Reading edits to a minibinder against spermidine synthase

Target, a bacterial spermidine synthase (possibly a single domain): MKAQIYNWHGWCGETEPDRLRAYYLEALAACGFKVLRIAEHYFTPQGYTALFLLAESHFAIHTFPEHSRTYLELSSCVPLPFARFTADFTADTTPNP

Starting binder, 88 residues: HSERKKKIMEFLLSAGQSYVKFYERVAPEVNDPEFIKKKDQLWQEFAERLEELLADEDAEEEDFYDPFLEFAIEIFSLIHKLIEKKNQ

Structure prediction before any mutation:
């Protein structure tokens, strides 16, 4: 039987890269993920992508400032941290410093 | 070991497929043949690079993540261009 992979996606209204990165770094850790590496890319004229490499998981932030929206995605082989993340997330809540 | 590398590859292919599906969630009515062709080409190149790494005895587990990161960036570059084109 193949390893099970869990996939989730969501949207939020925050588009500031520093606020998104800081918020989700803490949120992932609180759910039990270990962040191994973060890769970032800024698009021209606008848009930001952050890819969080976790142990057998990945979290992604993709901003679309022109539409005031940010796409978020979590893919994981580890069920308990994944379930904690999805239970804590609300699609209508924006991170606020 | 070879089995752990194969597990990593299977995970990265599954995660990469989620990015392909992102297009369907944000623009389900868009049927741009050039976008679809480029997306399929990027997917094929990504999958081939992972297979090459799996066959390479000297490749390390961390080497598998670079093609994934490149693929993700290229796909979202394409999506940003598609959104800009549609808004014009």
């Amino acid at each position: 039987m193949k390893a099970q992979i869990y996939n989730w996606h969501g949207w939020c209204g925050e588009t500031e890269p520093d606020r998104l990165r800081a918020y989700y770094l803490e949120a992932l850790a609180a759910c039990g993920f270990k962040v191994l590496r973060i890769a970032e890319h800024y698009f021209t004229p606008q848009g930001y992508t952050a890819l969080f490499l976790l142990a057998e998981s990945h979290f992604a932030i993709h901003t679309f400032p022109e539409h005031s929206r940010t796409y978020l995605e979590l893919s994981s082989c580890v069920p308990l941290p994944f379930a904690r993340f999805t239970a804590d997330f609300t699609a209508d809540t924006t991170p606020n410093p | 070991h070879s089995e752990r590398k194969k597990k990593i590859m299977e995970f990265l292919l599954s995660a990469g497929q989620s990015y392909v599906k992102f297009y369907e969630r944000v623009a389900p009515e868009v049927n741009d043949p050039e976008f679809i062709k480029k997306k399929d080409q990027l997917w094929q190149e990504f999958a081939e690079r992972l297979e090459e790494l799996l066959a390479d005895e000297d490749a390390e587990e961390e080497d598998f993540y670079d093609p994934f990161l490149e693929f993700a960036i290229e796909i979202f570059s394409l999506i940003h261009k598609l959104i800009e084109k549609k808004n014009q």

The site is mostly a face of target strands, with aromatic and aliphatic side chains (L51, L53, F64, Y71) among polar ones (H58, H62, E73, S75), bordered by loop residues such as I5, F43 and E56. The binder meets it with helices 1 and 3. All structures and outcomes here are computed predictions about the interface, not measurements.

1. Q: What does A15H, in helix 1, do to the starting design? A: It is expected to hurt. The binder's A15 only grazes target H58, E73 and S75, whereas histidine rests against H58 and S75 and hydrogen bonds to S75. These added contacts do not explain the loss. The starting sequence remains the working design.

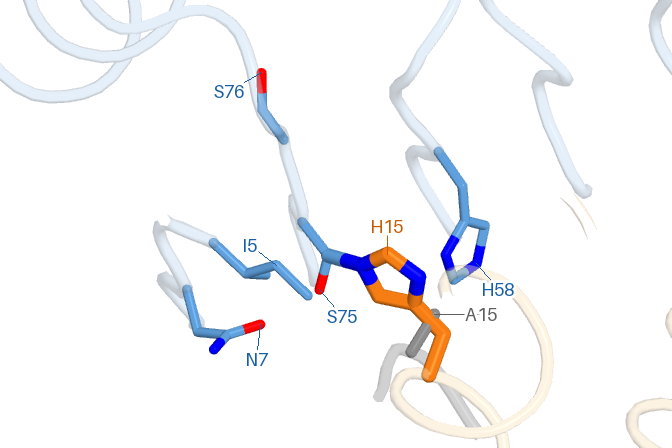
A15H near target I5, H58 and S75, with the old side chain gray, the new one orange and target residues blue. Here and below, any dashes link polar atoms that lie close in one sampled model; the text counts only contacts that most of the models share.

2. Q: How does E10K/F76A, with edits in helices 1 and 3, fare? A: The calculation favors it, and both edits enter the working design. The binder's E10 brushes target I5, while K10 has no lasting contact. F76 lies against target F43, H62 and F64, but alanine keeps only F43. Binder Y19 switches its hydrogen bond from target H58 to H62, and binder F22 gains contact with H62. Removing the ring may make room for helix 1, though this mutant cannot separate the two edits.

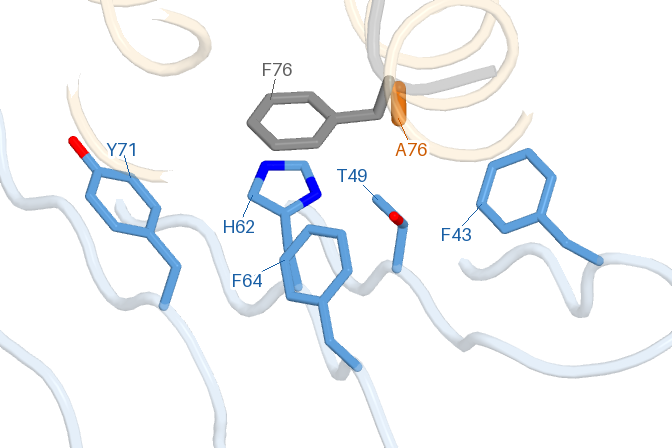
F76A beside target F43, H62 and F64.

3. Q: What comes of S18Q in helix 1? A: Little change is expected. The binder's serine hydrogen bonds to target N7 and E73; the longer glutamine simply leans on N7. Elsewhere, binder K7 gains a salt bridge to target E56 and binder S14 settles against target I5, which may offset the lost bonds. S18 stays.

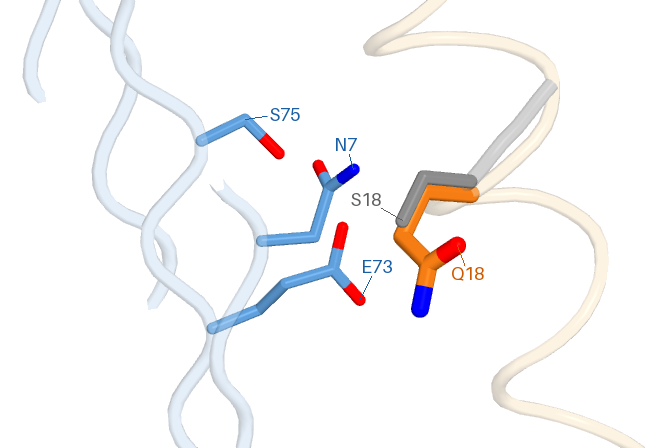
S18Q with target N7, E73 and S75.

4. Q: What happens when Y19F removes a hydroxyl from helix 1? A: The mutant is strongly disfavored. The binder's ring still meets target H62 but can no longer hydrogen bond to it, and binder V26 and I73 lose contact with target Y71 and L51, respectively. A polar tip probably suits this histidine-lined patch better than a bare ring. The working design keeps Y19.

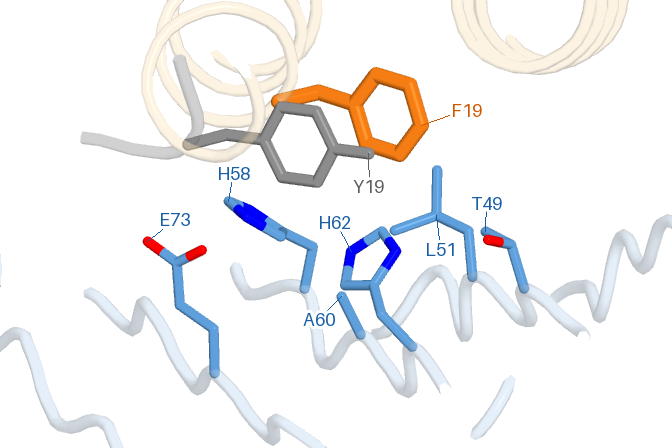
Y19F among target L51, H58, A60 and H62.

5. Q: How does the calculation treat I73H in helix 3? A: It is expected to hurt badly. The binder's isoleucine sits against target H41 and L51, while the mutant yields no reliable placement, so its contacts cannot be read. A flat, polar ring may be a poor substitute for an aliphatic side chain beside L51. The edit is dropped.

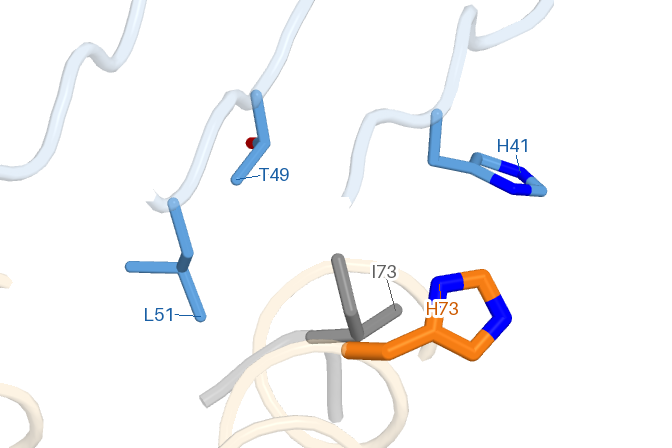
I73H near target H41, T49 and L51.

6. Q: What is the effect of S14G in helix 1? A: The calculation is essentially indifferent. Serine and glycine at this binder position both make only glancing contact with target I5, so there seems to be little to lose. The working design is unchanged.

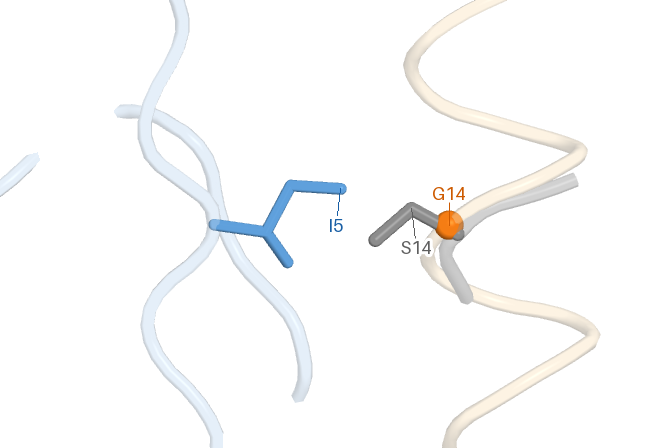
S14G next to target I5.

7. Q: And I73L, in helix 3? A: It comes out about even. The binder's leucine keeps the contact with target L51 and gives up the one with H41. Together with I73H, this suggests that aliphatic character matters more here than exact branching. I73 is retained.

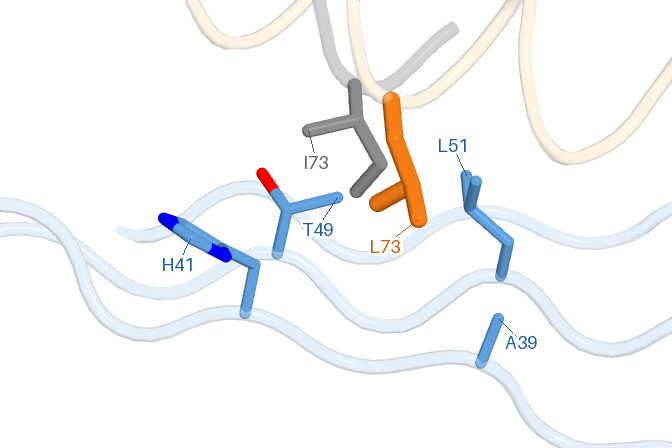
I73L with target A39, H41 and L51.

8. Q: What does A15H do on the E10K/F76A background? A: Here it is expected to help, and it joins the working design. The binder's alanine hardly reaches target S75, but histidine nestles among I5, S57, H58, S75 and C77 and hydrogen bonds to H58. Binder F11 gains target L53 and binder Y19 gains L51, although the hydrogen bonds from binder S18 to target E73 and from Y19 to H62 disappear. The same edit is disfavored in mutant 1, so the earlier pair of edits apparently lets the histidine seat differently.

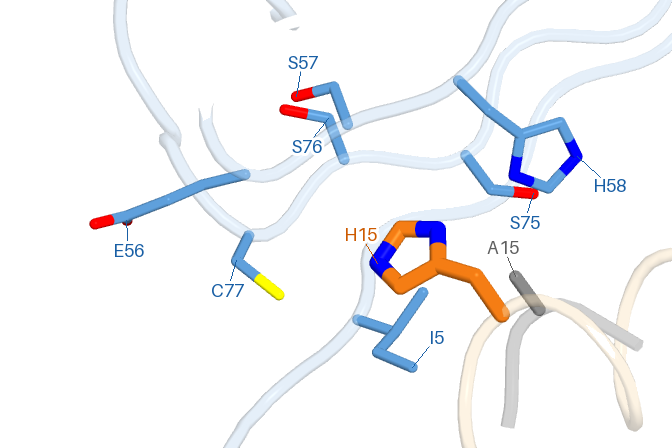
A15H among target I5, S57, H58, S75 and C77.

9. Q: What follows from L69D in helix 3? A: The calculation disfavors it heavily. Like leucine, the binder's aspartate contacts target R37 and A39, and it adds a salt bridge to R37. However, the binder shifts, with F11 leaving target E56 and S57 and H15 also leaving S57. The new charge pair probably cannot repay the cost of replacing a hydrophobic side chain with a partly buried charge. L69 stays.

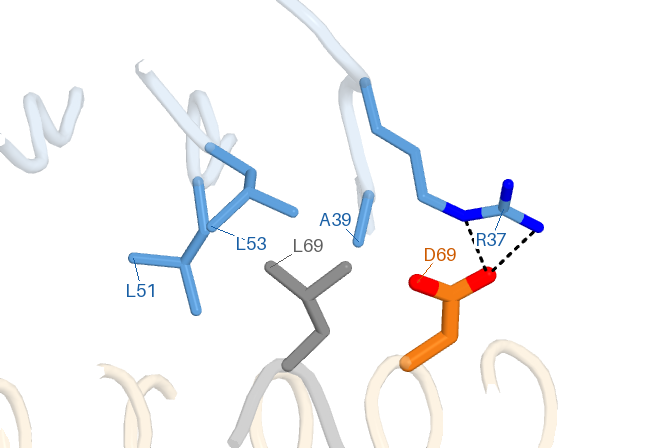
L69D beside target R37, A39 and L53.

10. Q: What if A76F returns the original ring to helix 3? A: A large setback is expected. The binder's alanine touches target F43 and T49, while phenylalanine reaches F43, H62 and F64. Over in helix 1, F11 loses target L53 and E56, and H15 loses S57. This isolates position 76: with H15 present, the small residue is favored, plausibly because the ring changes how the other helix sits. The working design keeps A76.

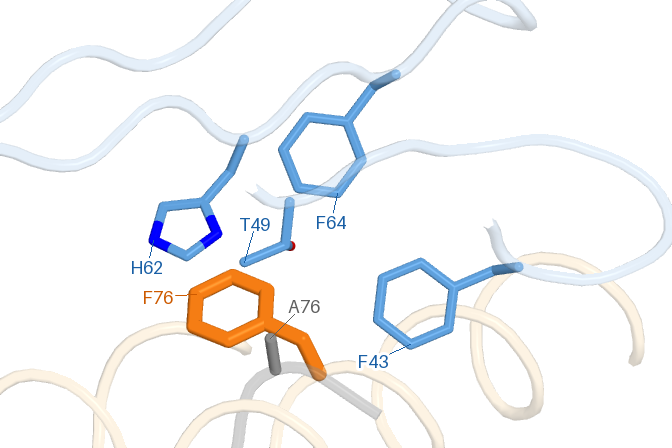
A76F with target F43, T49, H62 and F64.

11. Q: How does Y19T/Y65I, in helices 1 and 3, turn out? A: It is strongly disfavored and is discarded. In the working design, binder Y19 covers target L51, H58 and H62, and binder Y65 covers target L36, R37 and L53. The mutant has no dependable predicted arrangement. Shorter, beta-branched residues likely cannot span these patches and are less suited to helices, but the blame cannot be divided between the edits.

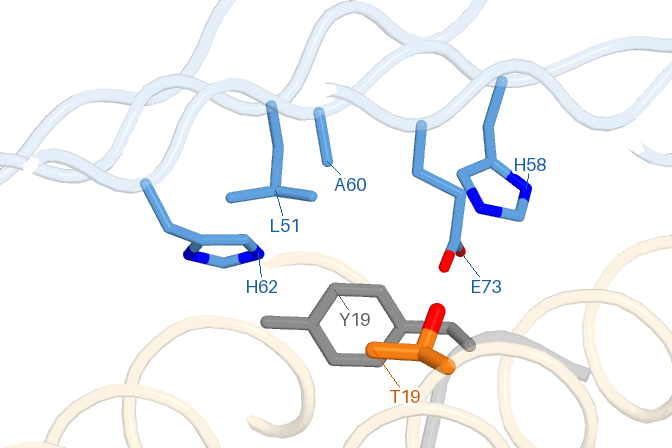
Y19T, overlaid on the earlier design's pose, near target L51, H58 and H62.

12. Q: What happens when F22Y adds a hydroxyl to helix 1? A: The edit is favored and is carried forward. The binder's ring remains against target H62 and Y71, and now also hydrogen bonds to H62. Binder H80 gains a hydrogen bond to the backbone of target T44 while losing contact with F64. Tyrosine likely helps by giving H62 a polar partner without sacrificing the ring's packing.

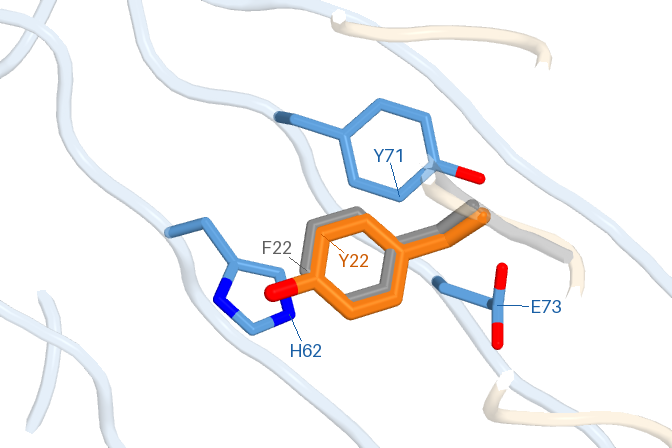
F22Y with target H62, Y71 and E73.

13. Q: What is the outcome of F11L/R25Y, both in helix 1? A: The pair is expected to hurt. Binder F11 touches target L53, E56 and S57, but leucine keeps only E56. Binder R25 hydrogen bonds to target H9 and Y71 and forms a salt bridge with E73; tyrosine still lies against H9 and Y71 but makes none of those polar links. Either loss could be responsible, and neither edit is kept.

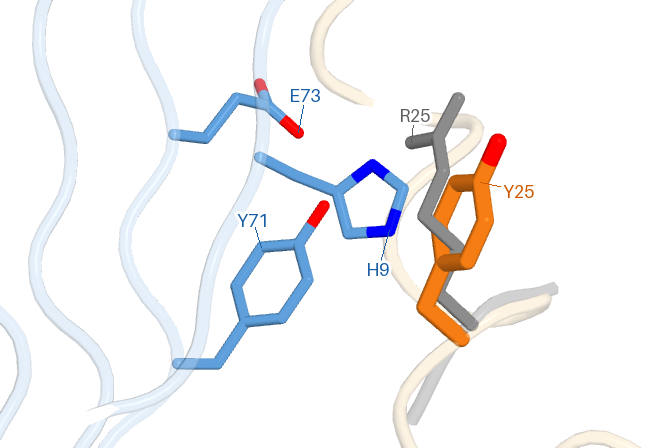
R25Y near target H9, Y71 and E73.

14. Q: What does L42K, in helix 2, do? A: The calculation goes sharply against it. Neither leucine nor lysine at this binder position has a persistent target contact, yet the binder moves: F11 loses target S57, and H15 loses I5 and S75. The leucine may support the binder's own core, so that a charge there disturbs the helices that face the target. L42 remains.

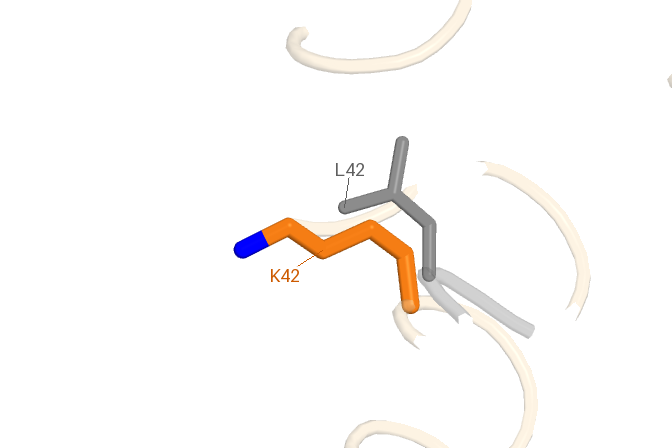
L42K with the old binder overlaid on the mutant's pose and no target residue near enough to draw.

15. Q: How does S14L, in helix 1, compare? A: No real difference is expected. The binder's leucine makes fuller contact with target I5 than serine does, without an evident benefit. Since glycine is also neutral, this seems to be a tolerant edge position. The working design keeps S14.

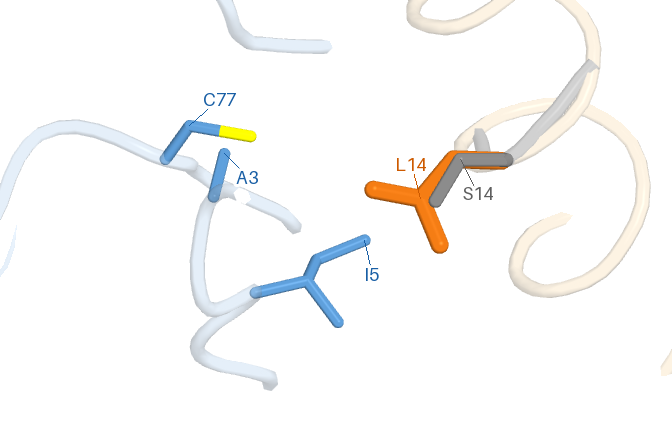
S14L beside target A3, I5 and C77.

16. Q: What comes of H15L in helix 1? A: It is expected to hurt greatly. The binder's histidine fits among target I5, S57, H58, S75, S76 and C77, hydrogen bonding to H58. Leucine retains only packing with H58, and binder F11 and L12 both lose target L53. In this background the largely polar pocket appears to prefer a flat ring that can hydrogen bond. H15 stays.

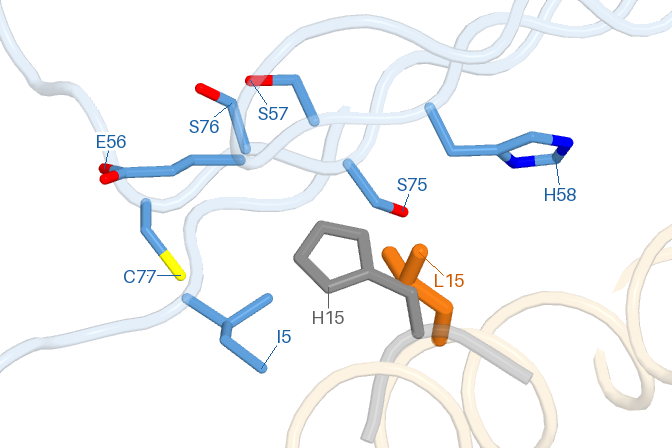
H15L among target I5, S57, H58, S75 and S76.

17. Q: What is the effect of Y65W in helix 3? A: The mutant is heavily disfavored and is set aside. The binder's tyrosine spans target L36, R37 and L53, whereas tryptophan touches only L53. Binder F11 and L12 also lose their contact with L53. The bulkier ring probably fits this corner poorly and displaces its neighbors.

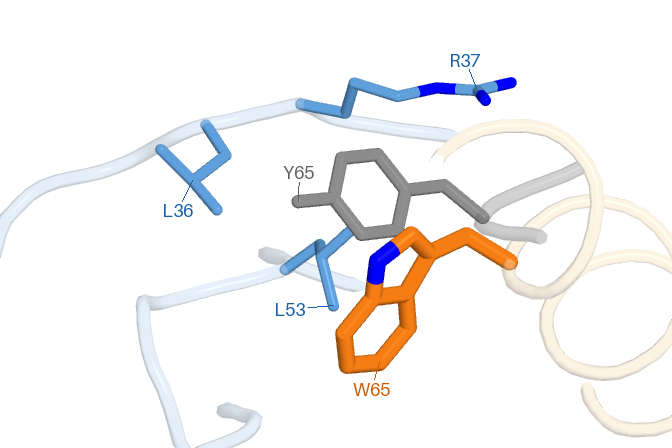
Y65W with target L36, R37 and L53.

The best design overall carries E10K/A15H/F22Y/F76A. It is strongly favored over the start, and its interface is predicted with confidence.

Final binder: HSERKKKIMKFLLSHGQSYVKYYERVAPEVNDPEFIKKKDQLWQEFAERLEELLADEDAEEEDFYDPFLEFAIEIASLIHKLIEKKNQ

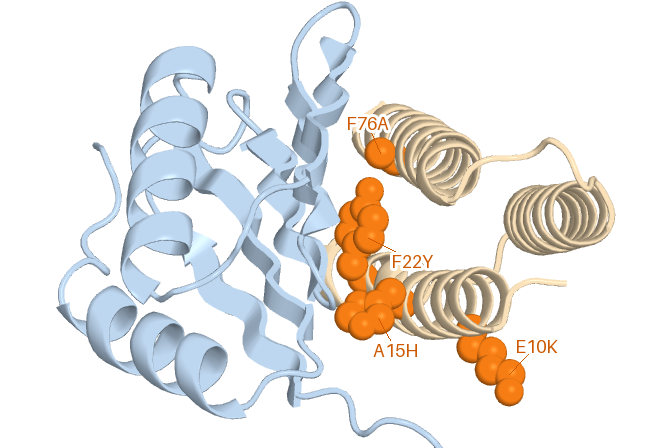
The final complex, with the target pale blue, the binder pale orange and side chains that differ from the start as orange spheres.

The predictions favor a binder whose helix 1 offers this target rings that can hydrogen bond: H15 in the pocket by target H58 and S75, and Y19 and Y22 around target H62. Histidine at binder position 15 is favored with alanine at 76, but not on the starting background. Binder F11 by target L53 and R25 by target H9, Y71 and E73 also look worth keeping, though they are only changed together.

Along helix 3, the calculation prefers Y65 across target L36, R37 and L53, leucine at 69, isoleucine or leucine at 73, and a small side chain at 76. Binder position 14 is tolerant, and 18 accepts glutamine. The predictions argue against removing the hydroxyl of Y19, placing leucine at 15, adding bulk at 65 or 76, or introducing aspartate at 69, histidine at 73 or lysine at 42, away from the interface.